Mutational analysis of a nanobody designed against a bacterial DUF3489 domain

The surface covered by the nanobody on its target, a bacterial DUF3489 domain-containing protein, consisted mainly of one helix and its flanking loops, with parts of a second helix and a strand at the edge. All structures and effects on binding were predicted computationally, and none was measured.

Target sequence: MTTPQTKKQTPKTETKADMPKITKKALVQSLLEAEKGVTIEGIAKQTNWQNHTVRGHLSTMKKNNIVITSERIDGERRYFIKK

Starting nanobody (VHH) sequence: QVQLVESGGALVQPGGSLRLSCAASGFTVRYSAMRWYRQAPGKEREWVAAILPFSDYTTYEDSVKGRFTISRDDARNTVYLQMNSLKPEDTAVYYCAARRVTILNGNLIILGDDHWGQGTQVTVSS

Predicted structure:
Amino acid sequence: MTTPQTKKQTPKTETKADMPKITKKALVQSLLEAEKGVTIEGIAKQTNWQNHTVRGHLSTMKKNNIVITSERIDGERRYFIKK
Amino acid sequence: QVQLVESGGALVQPGGSLRLSCAASGFTVRYSAMRWYRQAPGKEREWVAAILPFSDYTTYEDSVKGRFTISRDDARNTVYLQMNSLKPEDTAVYYCAARRVTILNGNLIILGDDHWGQGTQVTVSS
Repeated sequence: MTTPQTKKQTPKTETKADMPKITKKALVQSLLEAEKGVTIEGIAKQTNWQNHTVRGHLSTMKKNNIVITSERIDGERRYFIKK
Repeated sequence: QVQLVESGGALVQPGGSLRLSCAASGFTVRYSAMRWYRQAPGKEREWVAAILPFSDYTTYEDSVKGRFTISRDDARNTVYLQMNSLKPEDTAVYYCAARRVTILNGNLIILGDDHWGQGTQVTVSS
């Protein structure tokens, strides 16, 4: 009787199906931590949210004592999370 | 073992183009904040570009915006810096850096210190 002893080897290639699923909340946090910040439109594009949903989410973060500042850079309002 | 290996640095004429590669092993580039830095002789290392984890969001230092493009190939676990319209002031050693993260209860958590490659030399000269 032969028993397979090494069938637990993983393939060298991974697919996108093996990647962790990021929440929209964590994605927004990552975007706000960018060196040059992020616009409302930038968040909307990455989350597939409408602009009003993005603004509502930022408002909720502020109510939960997360410091978010903004600055006009090159004619655009960019948002930053303060750490 | 975490490793980053930059390649593609060369001598080019002003106005030329170059693509740098940063091949990673021991971690997944999509789960990391990946950055390019550069250091010219006698100057401090400066940030150039970043691509954020779990996204296609990119940011650039002002002097390279519109000329340089950072990108990521998840299948090859490699990050690129496409450099167009090169100028003599772009002459530097270019470094790839990785800040690994994970997600815990919906938050991004940094997994230790940044990892750095050895650098690749870019020289823009007539």

Numbering is sequential along each chain. Every mutation was in the binder, and each trial was compared with the parent sequence, the best design up to that point.

Trial 1 changed Y to I at position 31 in CDR1, where the tyrosine lay against target M19. Predicted affinity held steady, and the parent sequence was kept. Isoleucine also packed on M19, suggesting that this contact did not require a ring, and binder D56 gained a backbone hydrogen bond to target Q46.

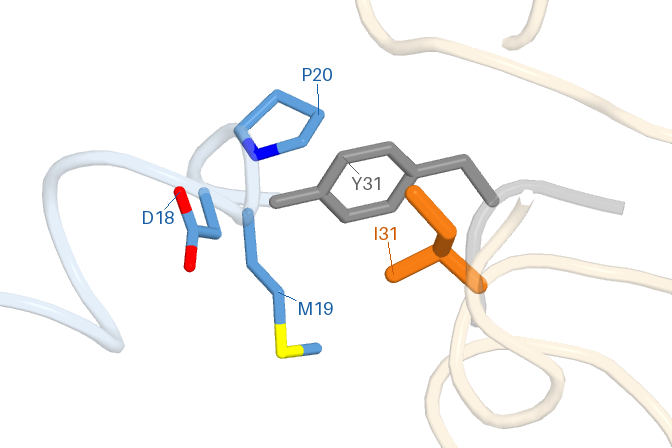
Y to I at position 31 near target D18, M19 and P20, with the old side chain gray, the new one orange and target residues blue. These views use one predicted model apiece and draw its polar contacts as dashes; only those that persist from model to model count as bonds in the text.

Trial 2 changed P to L at position 53 in CDR2, where proline grazed target S30. If tested, the variant would be expected to fall behind the parent sequence. It could not be placed reliably, perhaps because leucine was too bulky so close to the helix.

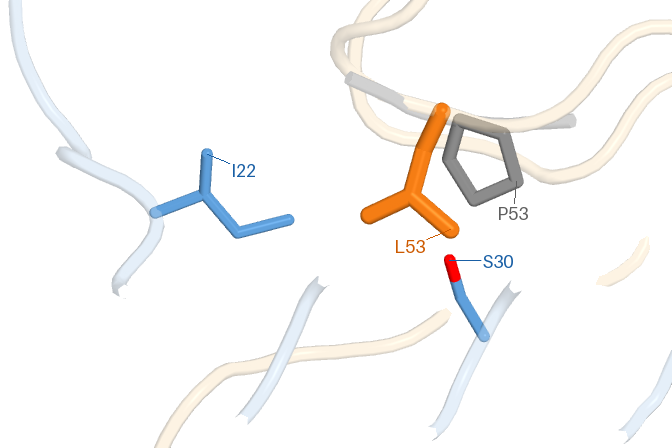
P to L at position 53, with target I22 and S30.

Trial 3 combined Y to Q at position 57 in CDR2 with I to V at position 103 in CDR3. Y57 had packed against target L31, A34 and V38 and hydrogen-bonded to R78 and the G37 backbone, while I103 had touched target I22. The pair greatly underperformed the parent sequence in the prediction. No dependable pose emerged. Loss of the tyrosine's broad contacts was a plausible cause, although this trial did not separate the mutations.

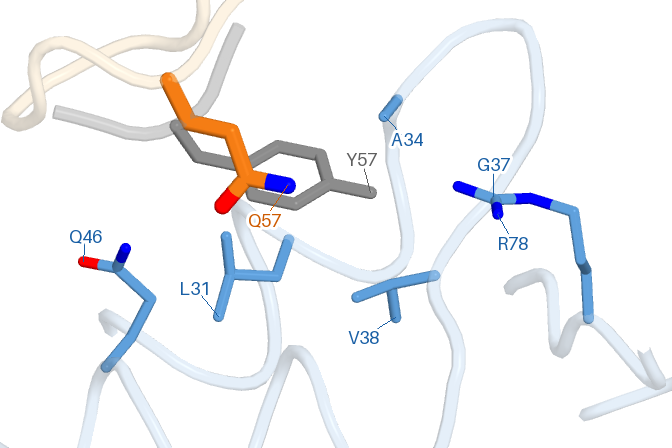
Y to Q at position 57, with target L31, A34, G37, V38, Q46 and R78.

Trial 4 modified CDR2 through L to D at position 52, replacing a side chain that rested on target L31 and A34. Predicted affinity fell sharply. The binding mode became uncertain, probably because a carboxylate is costly to bury against nonpolar residues.

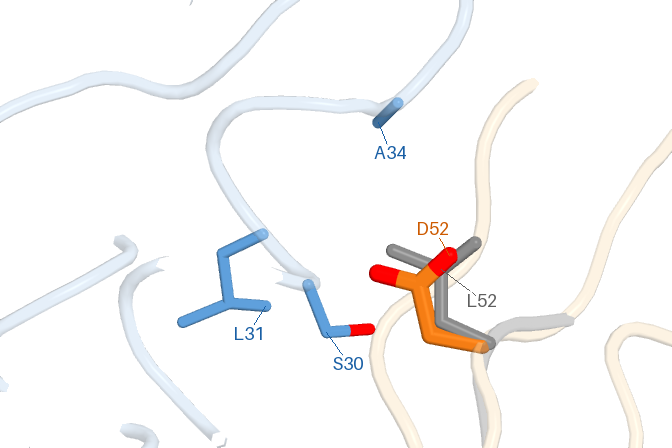
L to D at position 52, overlaid on the earlier pose beside target S30, L31 and A34.

Trial 5 changed Y to N at position 57, removing the ring that covered target L31, A34 and V38. This variant would be expected to finish far behind the parent sequence. It had no reliable pose, and asparagine was probably too small and polar to cover that patch.

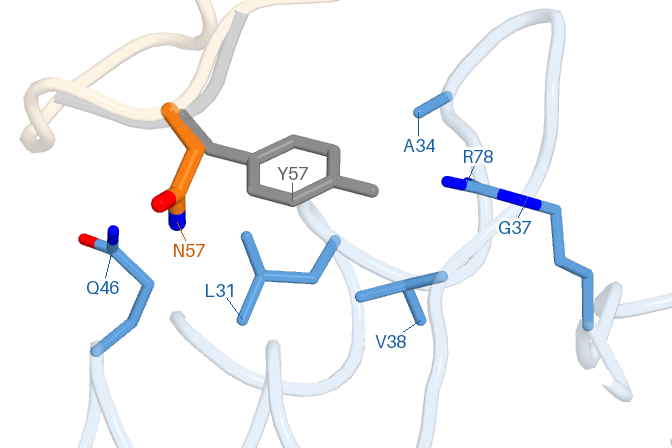
Y to N at position 57, overlaid on the earlier pose near target L31, A34, V38 and R78.

Trial 6 paired P to A at position 53 with I to V at position 103, whose original residues met target S30 lightly and I22 more fully. The variant outperformed the parent sequence in the prediction, and both mutations were carried forward. A53 made a backbone hydrogen bond to target S30, and V103 packed against both I22 and A26. Binder N107 and the L108 backbone gained hydrogen bonds to target Q29, on which L108 also packed. Alanine has the backbone NH that proline lacks, which may have helped, but neither mutation was tested alone here.

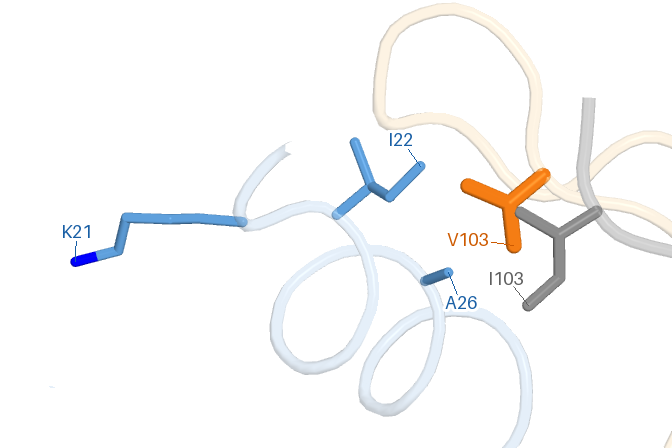
I to V at position 103, with target K21, I22 and A26.

Trial 7 changed F to D at position 54 in CDR2, where the ring now only brushed target L27. Computed affinity dropped steeply. No pose could be trusted; the light contact hardly explained so large a loss, though a charge may have been unwelcome beside this nonpolar surface.

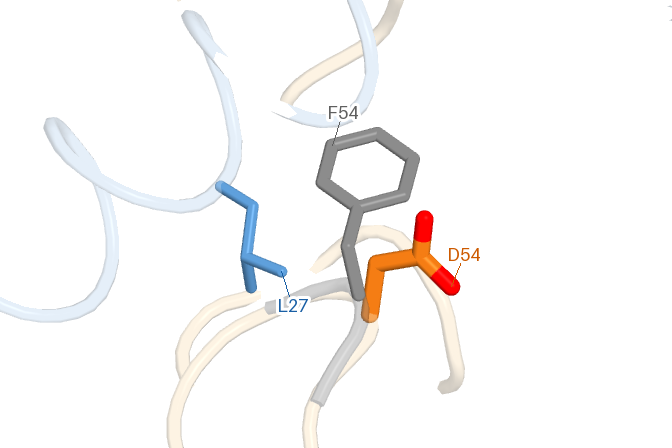
F to D at position 54, overlaid on the earlier pose beside target L27.

Trial 8 changed S to D at position 55 in CDR2, where serine lightly touched target L27, L31 and Q46. If tested, this variant would be expected to trail the parent sequence by a wide margin. Its placement was uncertain, possibly because a larger, charged group could not stay solvated next to the leucines.

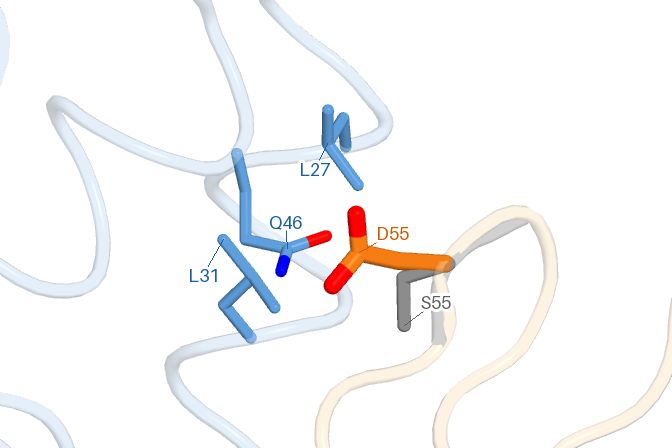
S to D at position 55, overlaid on the earlier pose beside target L27, L31 and Q46.

Trial 9 changed Y to L at position 57, where tyrosine still contacted target L31, A34, G37, V38 and R78. The variant was predicted to underperform the parent sequence. In a shifted pose, leucine packed on L31 and Q46 without the tyrosine's hydrogen bonds, and binder N107 lost its bond to target Q29. A nonpolar side chain apparently replaced only part of the tyrosine's role.

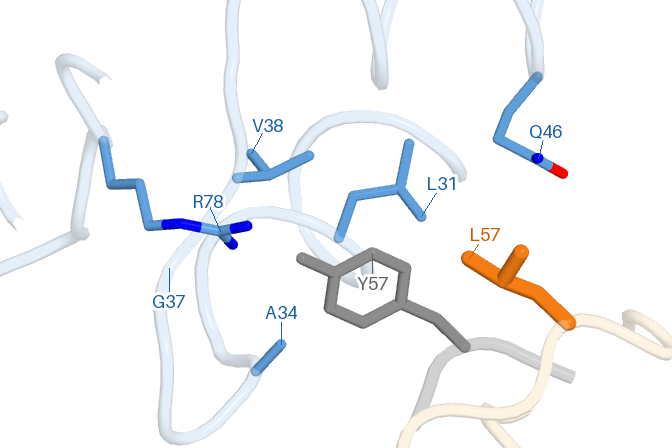
Y to L at position 57, with target L31, A34, G37, V38, Q46 and R78.

Trial 10 changed L to Q at position 52, where leucine lay on target L31 and A34. Predicted affinity rose, and the mutation was retained. Glutamine still packed against A34 and added a hydrogen bond to the target S30 backbone, while binder T59 regained contact with target K36. Unlike aspartate, glutamine is neutral and can donate a hydrogen bond, which probably let it combine packing with a polar contact.

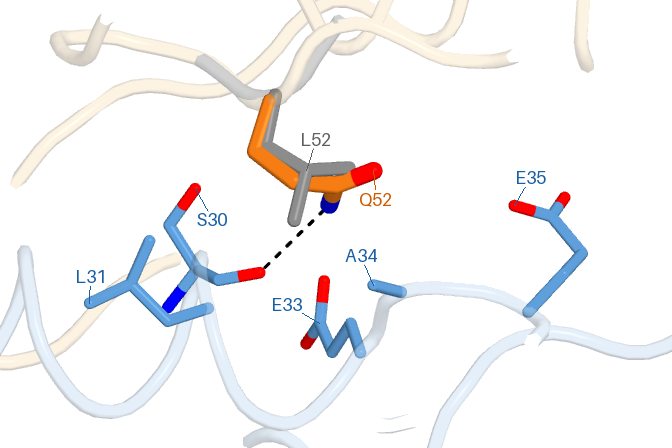
L to Q at position 52 near target S30, L31 and A34, with the old binder overlaid on the new pose.

Trial 11 changed T to M at position 102, a CDR3 site with no consistent target contact. The variant would be expected to come out far behind the parent sequence. The pose shifted, but methionine made no consistent contact either, so the contacts did not explain the loss.

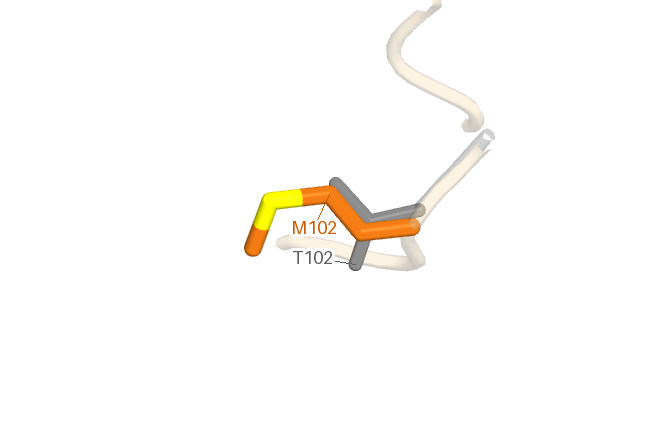
T to M at position 102, with the old binder overlaid on the new pose and no target residue close enough to draw.

Trial 12 changed Y to Q at position 57 alone. Tyrosine then packed on target L31, A34, V38 and Q46 and bonded to the G37 backbone. The variant fell far short of the parent sequence in the prediction. It yielded no reliable pose, supporting a need for the ring and suggesting that this mutation could account for trial 3.

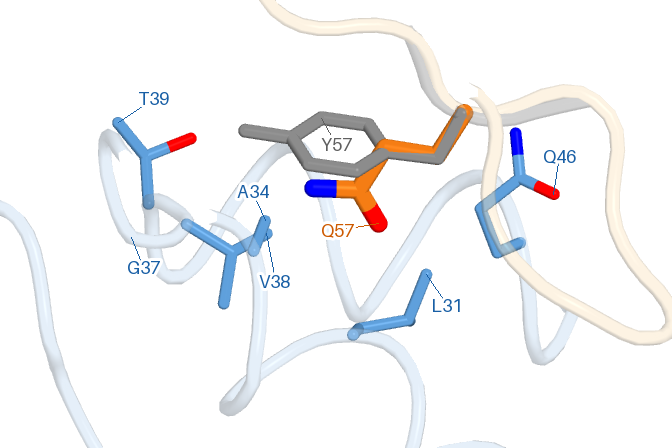
Y to Q at position 57, overlaid on the earlier pose near target L31, A34, G37, V38 and Q46.

Trial 13 modified CDR1 through R to F at position 30, where arginine had no stable target contact. Modelled affinity increased, and the mutation was kept. F30 packed on target I22. Binder Y31 also reached I22 and hydrogen-bonded to the target P20 backbone, and binder F54 settled against target L27. The new ring probably completed a nonpolar cluster around I22.

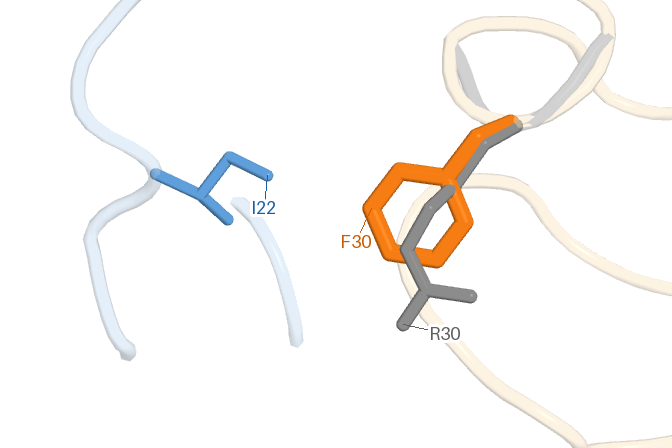
R to F at position 30 beside target I22, with the old binder overlaid on the new pose.

Trial 14 combined D to H at position 56 in CDR2 with R to E at position 99 in CDR3. The D56 backbone had bonded to target Q46, and R99 had sat near the like-charged target K83. The pair would be expected to lag far behind the parent sequence. No dependable pose was found, and the two effects could not be separated.

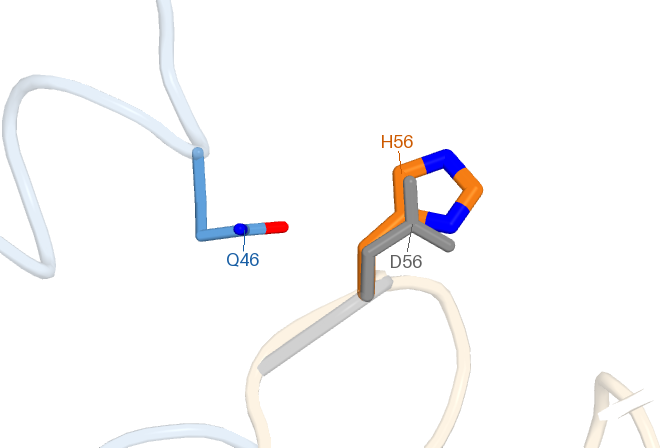
D to H at position 56, overlaid on the earlier pose beside target Q46.

Trial 15 changed only R to D at position 99, reversing the charge near target K83. The variant greatly underperformed the parent sequence in the prediction. It could not be placed with confidence, although simple charge pairing would have favored it. Arginine may instead have supported the conformation of CDR3.

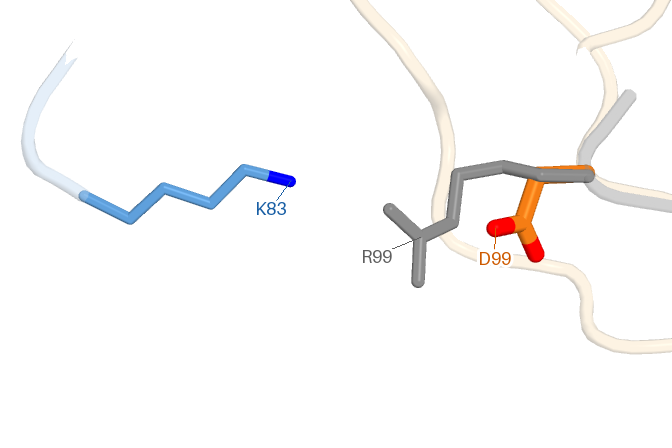
R to D at position 99, overlaid on the earlier pose beside target K83.

Trial 16 changed A back to P at position 53, whose backbone had bonded to target S30. Predicted affinity fell sharply. Proline packed on S30 without that bond, the pose moved, and binder Y31, D56 and N107 lost their hydrogen bonds to target P20, Q46 and Q29, respectively. This reversion isolated the value of alanine, probably a consequence of its free backbone NH and small size.

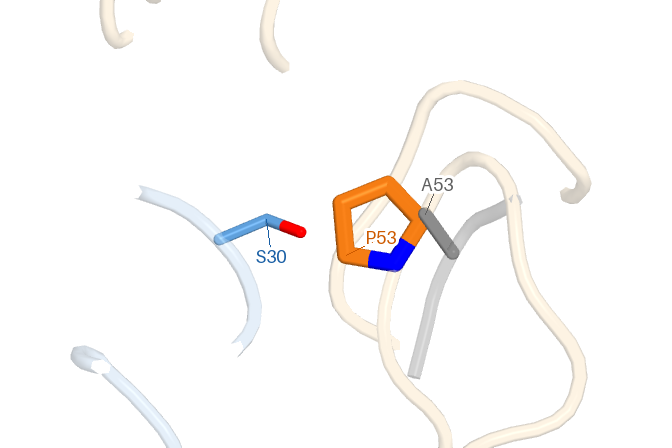
A to P at position 53, with target S30.

Trial 17 combined F to N at position 27 in CDR1 with T to Y at position 102. F27 had no steady target contact, and T102 only grazed target P20. The variant would be expected to finish far behind the parent sequence. Neither new residue engaged the target steadily, yet the pose shifted: binder F30 moved from target I22 to M19 and P20, and Y31 lost its hold on P20. Either mutation might have altered loop shape.

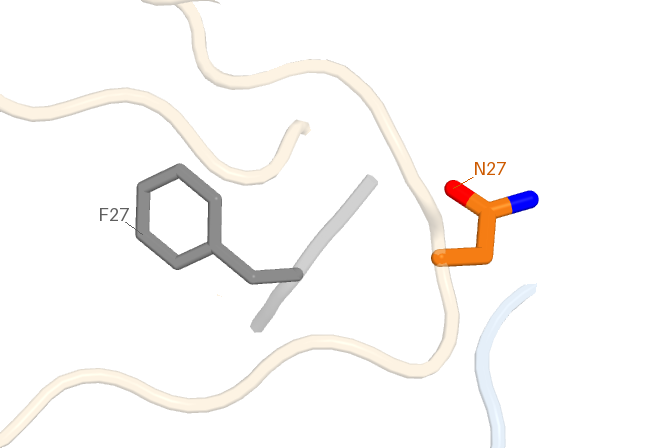
F to N at position 27, with the old binder overlaid on the new pose and no target residue close enough to draw.

The best design came from trial 13 and carried the new residues F30, Q52, A53 and V103. It was predicted to bind far better than the starting nanobody, with a confidently modelled interface.

Final sequence: QVQLVESGGALVQPGGSLRLSCAASGFTVFYSAMRWYRQAPGKEREWVAAIQAFSDYTTYEDSVKGRFTISRDDARNTVYLQMNSLKPEDTAVYYCAARRVTVLNGNLIILGDDHWGQGTQVTVSS

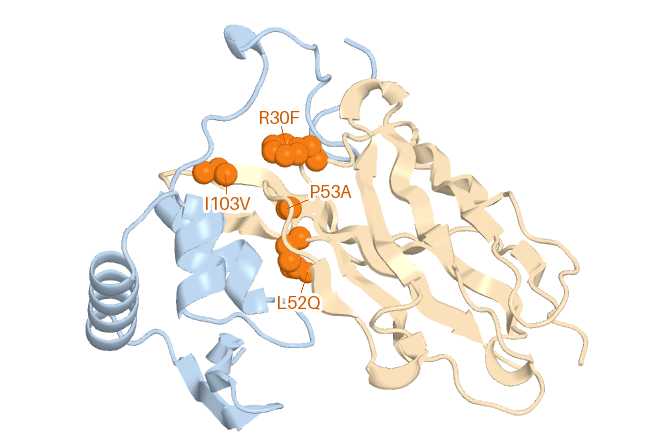
The final complex, with the target pale blue, the binder pale orange and side chains that differ from the start as orange spheres.

Overall, the predictions favored a binder anchored by CDR2, with tyrosine at 57 over target L31, A34 and V38, glutamine at 52 bonding to the S30 backbone, and a small residue with a free backbone NH at 53. They also favored aromatic residues at 30 and 54 around target I22 and L27, joined by Y31, although isoleucine had been tolerated there early on. In the final model, binder V103, N107 and L108 held the helix around target A26 and Q29, while framework R35 and D62 formed salt bridges with target E35 and K36, against which W47 packed. The predictions disfavored aspartate at 52, 54, 55 or 99, proline or leucine at 53, and every tested replacement of Y57. They also argued against a larger residue at 102, despite its minimal contact with the target.